Fitting a nanobody to a fungal glutaredoxin domain

The surface our nanobody covers is a patch of loops and neighbouring helices on a glutaredoxin domain-containing protein from Ascomycota. At its centre, a tyrosine, a cysteine, a proline and another tyrosine follow one after another, forming a largely nonpolar ridge. Polar and charged residues lie around it.

Here is the target: MSSAKAKAQNIIDQNGVAVFSKSYCPYCKATKELLSKSGAKFYALELDQIDDGADIQNALAEMTSQRSVPNIFINKQHIGGNSDLQALKKDDLKSKLTAASAL

And here is the starting nanobody: QVQLVESGGGSVQAGGSLRLSCAASGYTISDYMIAWFRQAPGKGDERVAVIMISLGFTNYADSVKGRFTISQDNAKNTVYLQMNSLKPEDTALYYCASMDARDRGFDPTNWGQGTQVTVSS

Every structure here is predicted, and every verdict on binding is computed from those structures rather than measured. Numbering runs sequentially along each chain, with no antibody scheme.

At the start, the binder's M33 in CDR1, L55 and F57 in CDR2, and M99, R104 and F106 in CDR3 gather around that ridge, target Y24, C25, P26 and Y27. Binder D107 forms salt bridges with target K22 and R67, while R47, in the nanobody framework, pairs with target D48 and hydrogen bonds to target S23. Each variant is made from the best design so far, which we call the baseline.

We begin with F57L in CDR2, where the phenylalanine rests on target P26. The replacement is predicted to be strongly deleterious. The model cannot place this variant reliably, so we have no new contacts to read, but a branched leucine may be a poor substitute for a flat ring against proline.

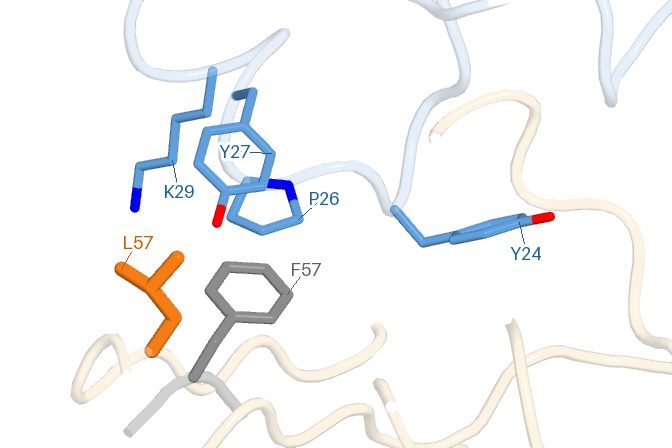
F57L, with the old side chain in gray, the new one in orange, and target Y24, P26, Y27 and K29 in blue. These views use one predicted model apiece and draw its polar contacts as dashes; the text counts only contacts that most of the models share.

In CDR3, F106W changes a residue that lies against target Y24, C25, P26 and Y27, with backbone hydrogen bonds to K22 and Y24. By the model, this variant is far less likely to bind. No dependable complex emerges. Tryptophan is still aromatic, so its larger ring system is plausibly the difficulty.

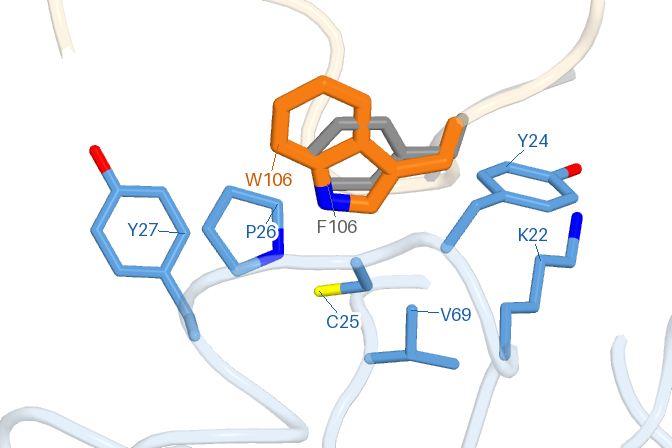
F106W beside target K22, Y24, C25, P26, Y27 and V69.

Next door is G105P. The glycine uses its backbone to hydrogen bond with target K22 and Q57. Proline is predicted to be highly deleterious, and the binder's placement becomes uncertain. It removes the backbone NH and restricts the chain, which may disturb the loop shape behind those bonds.

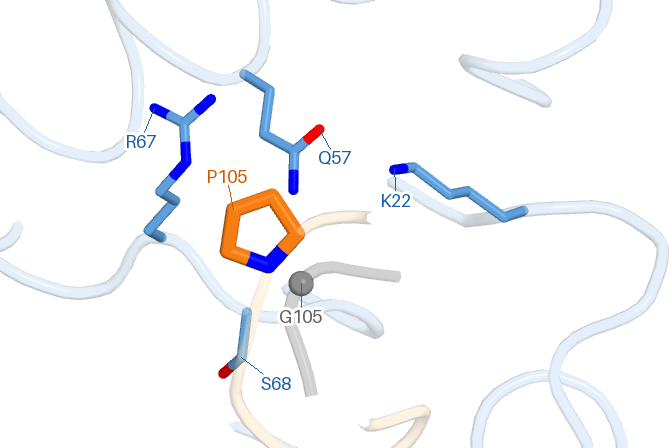
G105P near target K22, Q57, R67 and S68.

M52R replaces a CDR2 methionine that only grazes target P26 and Y27. Binding becomes much less likely, by the model, with no trustworthy arrangement to inspect. So light a contact hardly explains this, although a long, charged side chain may be hard to accommodate beside the ridge.

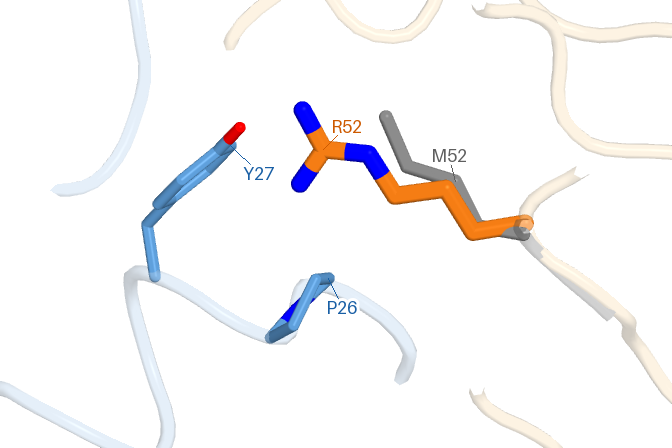
M52R laid onto the earlier design's pose, with target P26 and Y27.

With G105D, we return to the glycine bonded to target K22 and Q57. This replacement is predicted to be deleterious. The aspartate keeps those backbone bonds, leans on target R67 and forms a salt bridge with it, but binder M33 loses its contact with target Y24. The added charge pair may come at the price of a poorer fit elsewhere.

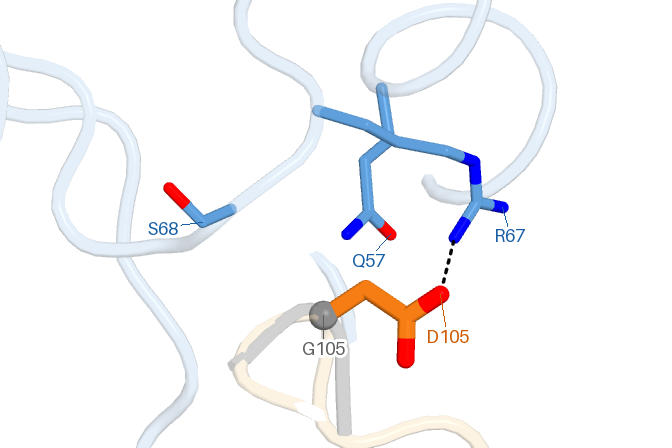
G105D with target Q57, R67 and S68.

Now consider M99V, at a CDR3 methionine that sits against target Y24. The model finds this variant far less likely to bind and gives it no convincing position on the target. Valine is shorter and branches close to the backbone, so it may fail to fill the space or may strain the loop.

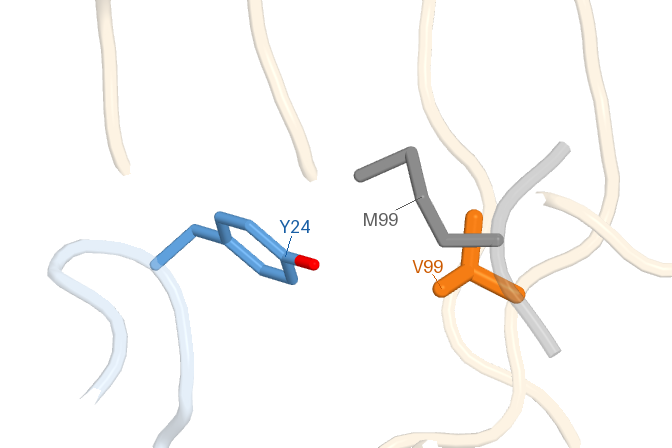
M99V beside target Y24.

D103G removes a CDR3 side chain that just brushes target S68. The change is predicted to be severely deleterious, leaving the complex ill defined. The contacts do not account for that; perhaps glycine makes the loop too flexible.

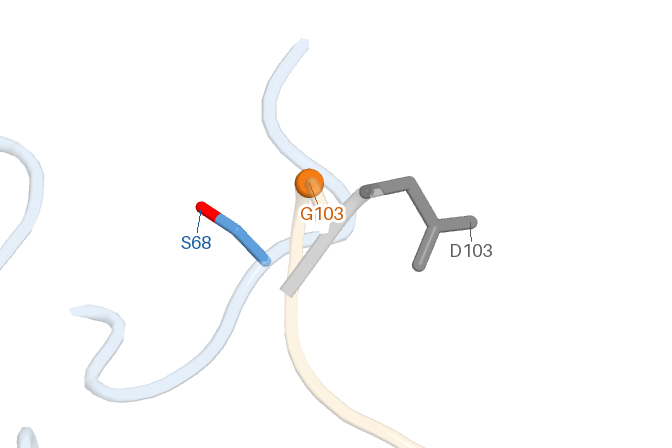
D103G laid onto the earlier design's pose, with target S68.

F57M puts methionine in place of the ring that rests on target P26. By the model, binding is far less likely, and no reliable docking is found. Neither leucine nor methionine stands in for phenylalanine, which suggests that this position needs the ring's shape as well as its hydrophobicity.

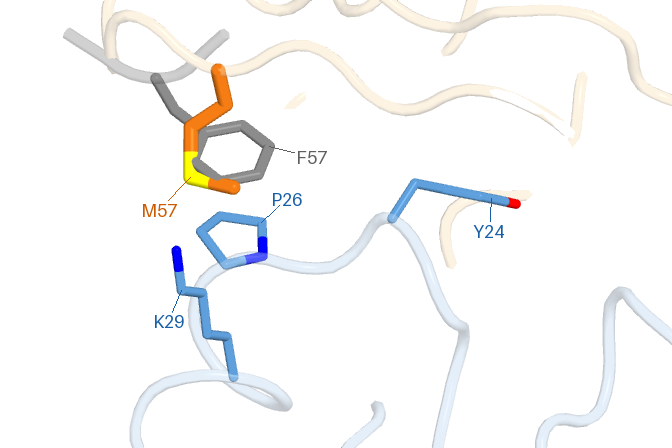
F57M near target Y24, P26 and K29.

G105S adds a small polar side chain where the glycine backbone meets target K22 and Q57. It is predicted to be beneficial, and this variant becomes the baseline. Serine makes the same backbone bonds, so its contacts do not explain the gain. One possibility is that a small side chain steadies the loop without crowding the interface.

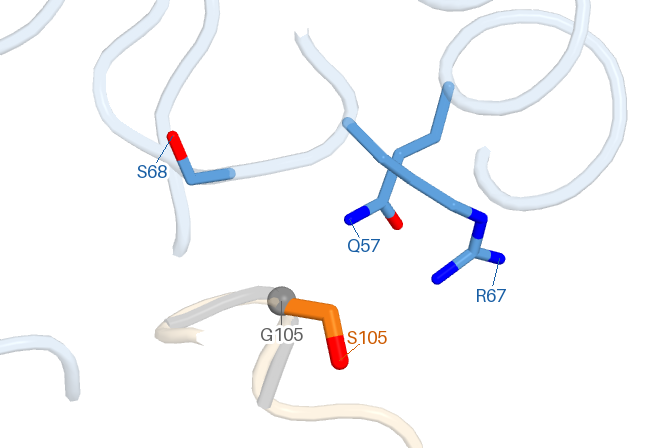
G105S with target Q57, R67 and S68.

On that background, M99L replaces the methionine lying against target Y24. The effect is predicted to be neutral, and the baseline keeps methionine. Leucine also contacts Y24, while binder D107 loses its salt bridge to target K22. The similarly sized side chains seem roughly interchangeable in this setting.

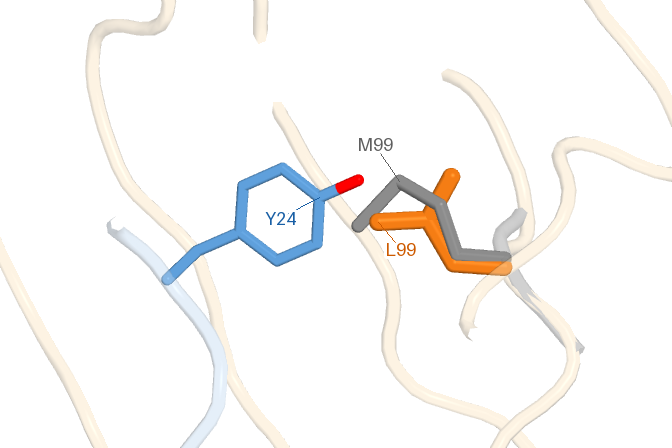
M99L beside target Y24.

F106L changes the ring that covers target Y24 through Y27 and, in this baseline, V69 too. The variant is much less likely to bind, by the model, and its position is too uncertain for us to read contacts. Leucine probably lacks the broad face needed to span this surface.

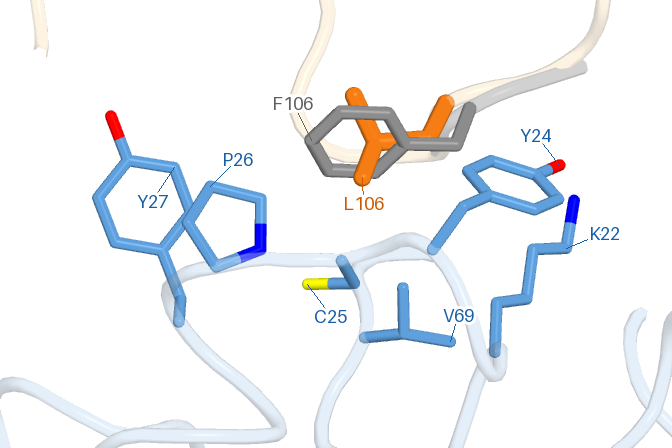
F106L among target K22, Y24, C25, P26, Y27 and V69.

S105A takes the hydroxyl off the serine whose backbone bonds to target K22 and Q57. This is predicted to be neutral, so serine stays. Alanine preserves those bonds and touches target R67. We can infer that small size matters more here than the hydroxyl does.

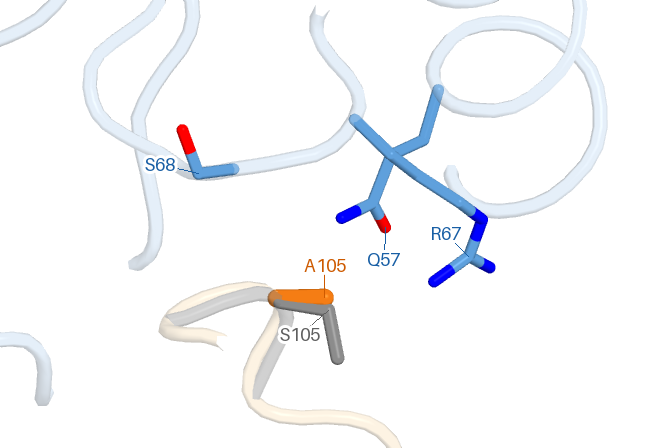
S105A with target Q57, R67 and S68.

S105L puts a larger, nonpolar side chain at the same site beside target K22 and Q57. The model makes it less likely to bind than the baseline. Leucine lies against R67 and keeps the backbone bond to K22, but loses the one to Q57. Elsewhere, binder R47 gains a hydrogen bond to target S23, and target Y24 gains contact with binder F57 while losing M33. As with aspartate, the extra bulk appears to shift how the binder sits.

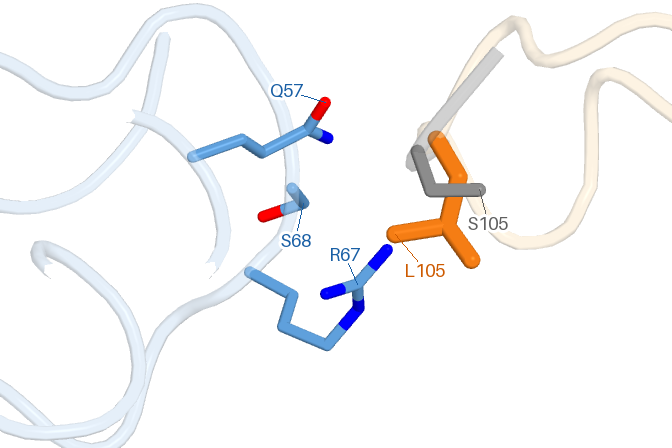
S105L near target Q57, R67 and S68.

F106T brings a small polar residue to where phenylalanine spans the target's ridge and V69. It is predicted to be strongly deleterious, and the model settles on no credible complex. Taken with tryptophan and leucine, this suggests a site closely matched to phenylalanine in both size and shape.

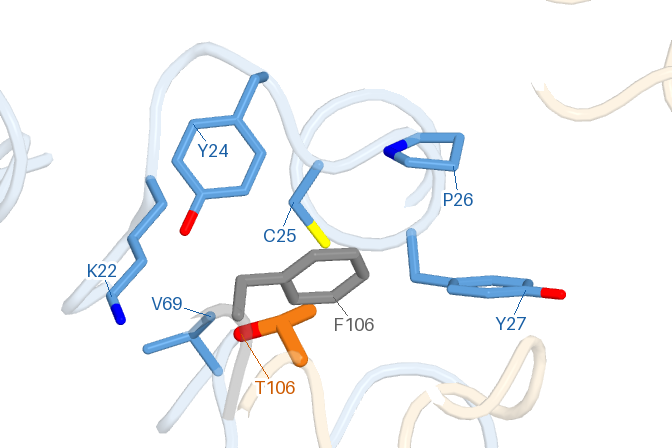
F106T beside target K22, Y24, C25, P26, Y27 and V69.

Back in CDR2, L55K replaces a leucine nestled against target P26 and Y27. Binding is far less likely, by the model. Lysine still reaches Y27 but gives up P26, so the probable cost is lost nonpolar contact, together with a charge placed near a hydrophobic surface.

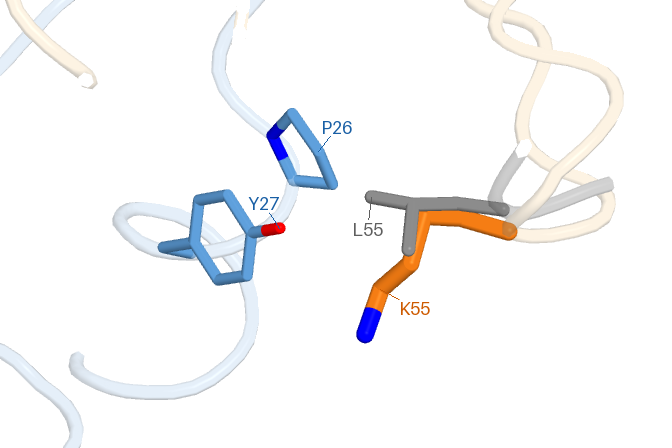
L55K with target P26 and Y27.

P108F changes a CDR3 proline that has no consistent contact with the target. The replacement is predicted to be beneficial, and it joins S105 in the baseline. The new ring settles against target Y24. Binder F57 now reaches that tyrosine too, M99 loses contact with it, and R47 regains the hydrogen bond to target S23 that it had at the start. Better enclosure of Y24 is a likely reason for the gain.

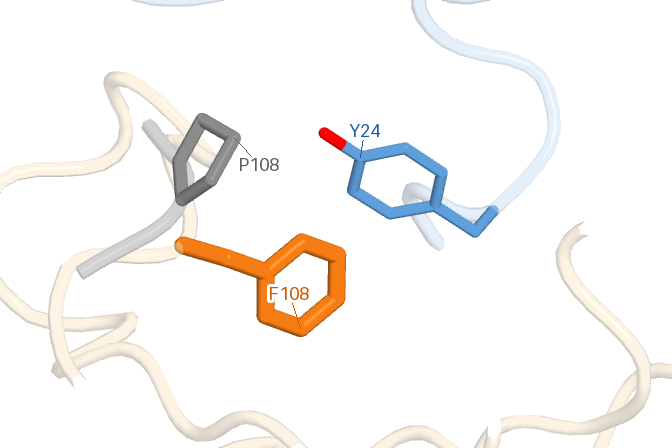
P108F beside target Y24.

With F108 in place, M99L comes up again, now at a methionine that makes no lasting target contact. By the model, this variant is more likely to bind, and it is carried forward. Leucine only skims target Y24, so direct contact explains little. The same replacement was neutral beside P108, which suggests that leucine better suits the space left by the new ring.

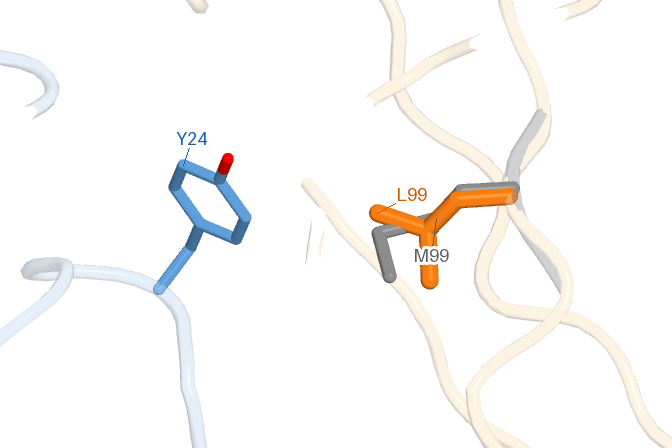
M99L with target Y24.

F108Y adds a hydroxyl to the binder ring resting on target Y24. This is predicted to be deleterious, and phenylalanine stays. Tyrosine still meets Y24, so the contacts offer no clear cause; its hydroxyl may be shielded from water without finding a partner.

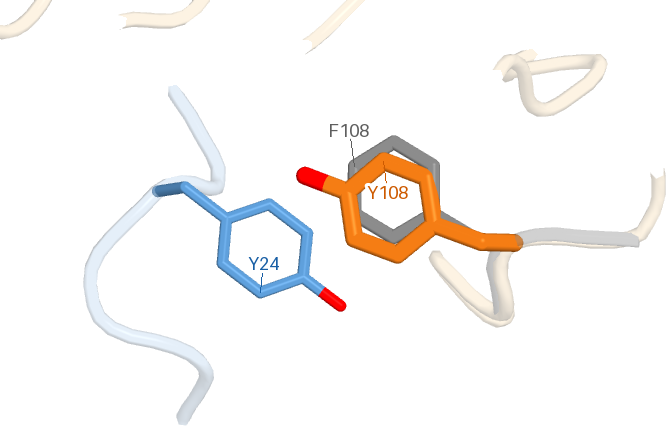
F108Y next to target Y24.

The best design overall carries G105S, P108F and M99L. Its interface is predicted with confidence, and by the model it is far more likely to bind than the starting nanobody.

Here is its sequence: QVQLVESGGGSVQAGGSLRLSCAASGYTISDYMIAWFRQAPGKGDERVAVIMISLGFTNYADSVKGRFTISQDNAKNTVYLQMNSLKPEDTALYYCASLDARDRSFDFTNWGQGTQVTVSS

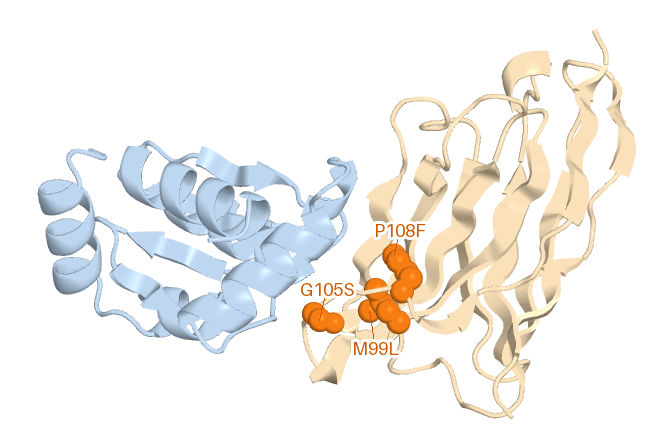
The whole final complex, with the target in pale blue, the binder in pale orange, and the side chains that differ from the start as orange spheres.

So what does this target want from a binder? The predictions favor a close, nonpolar fit around its ridge from Y24 to Y27. On the binder, that means phenylalanine at 106 across the ridge, phenylalanine at 57 and leucine at 55 against target P26, and phenylalanine at 108 joining M33 and V50 around target Y24. Once F108 is present, leucine is preferred at 99. Around this core, the favored design keeps the salt bridges from binder R47 to target D48 and from binder D107 to target K22 and R67, along with the backbone bond from binder R104 to target V69. Binder position 105 does best with a small serine or alanine, its backbone bonded to target K22 and Q57.

The predictions argue against proline or larger side chains at binder position 105, positive charge at 52 or 55, valine at 99, glycine at 103 and a hydroxyl on the ring at 108. They also favor leaving the phenylalanines at 57 and 106 alone, since even other hydrophobic residues fare far worse there.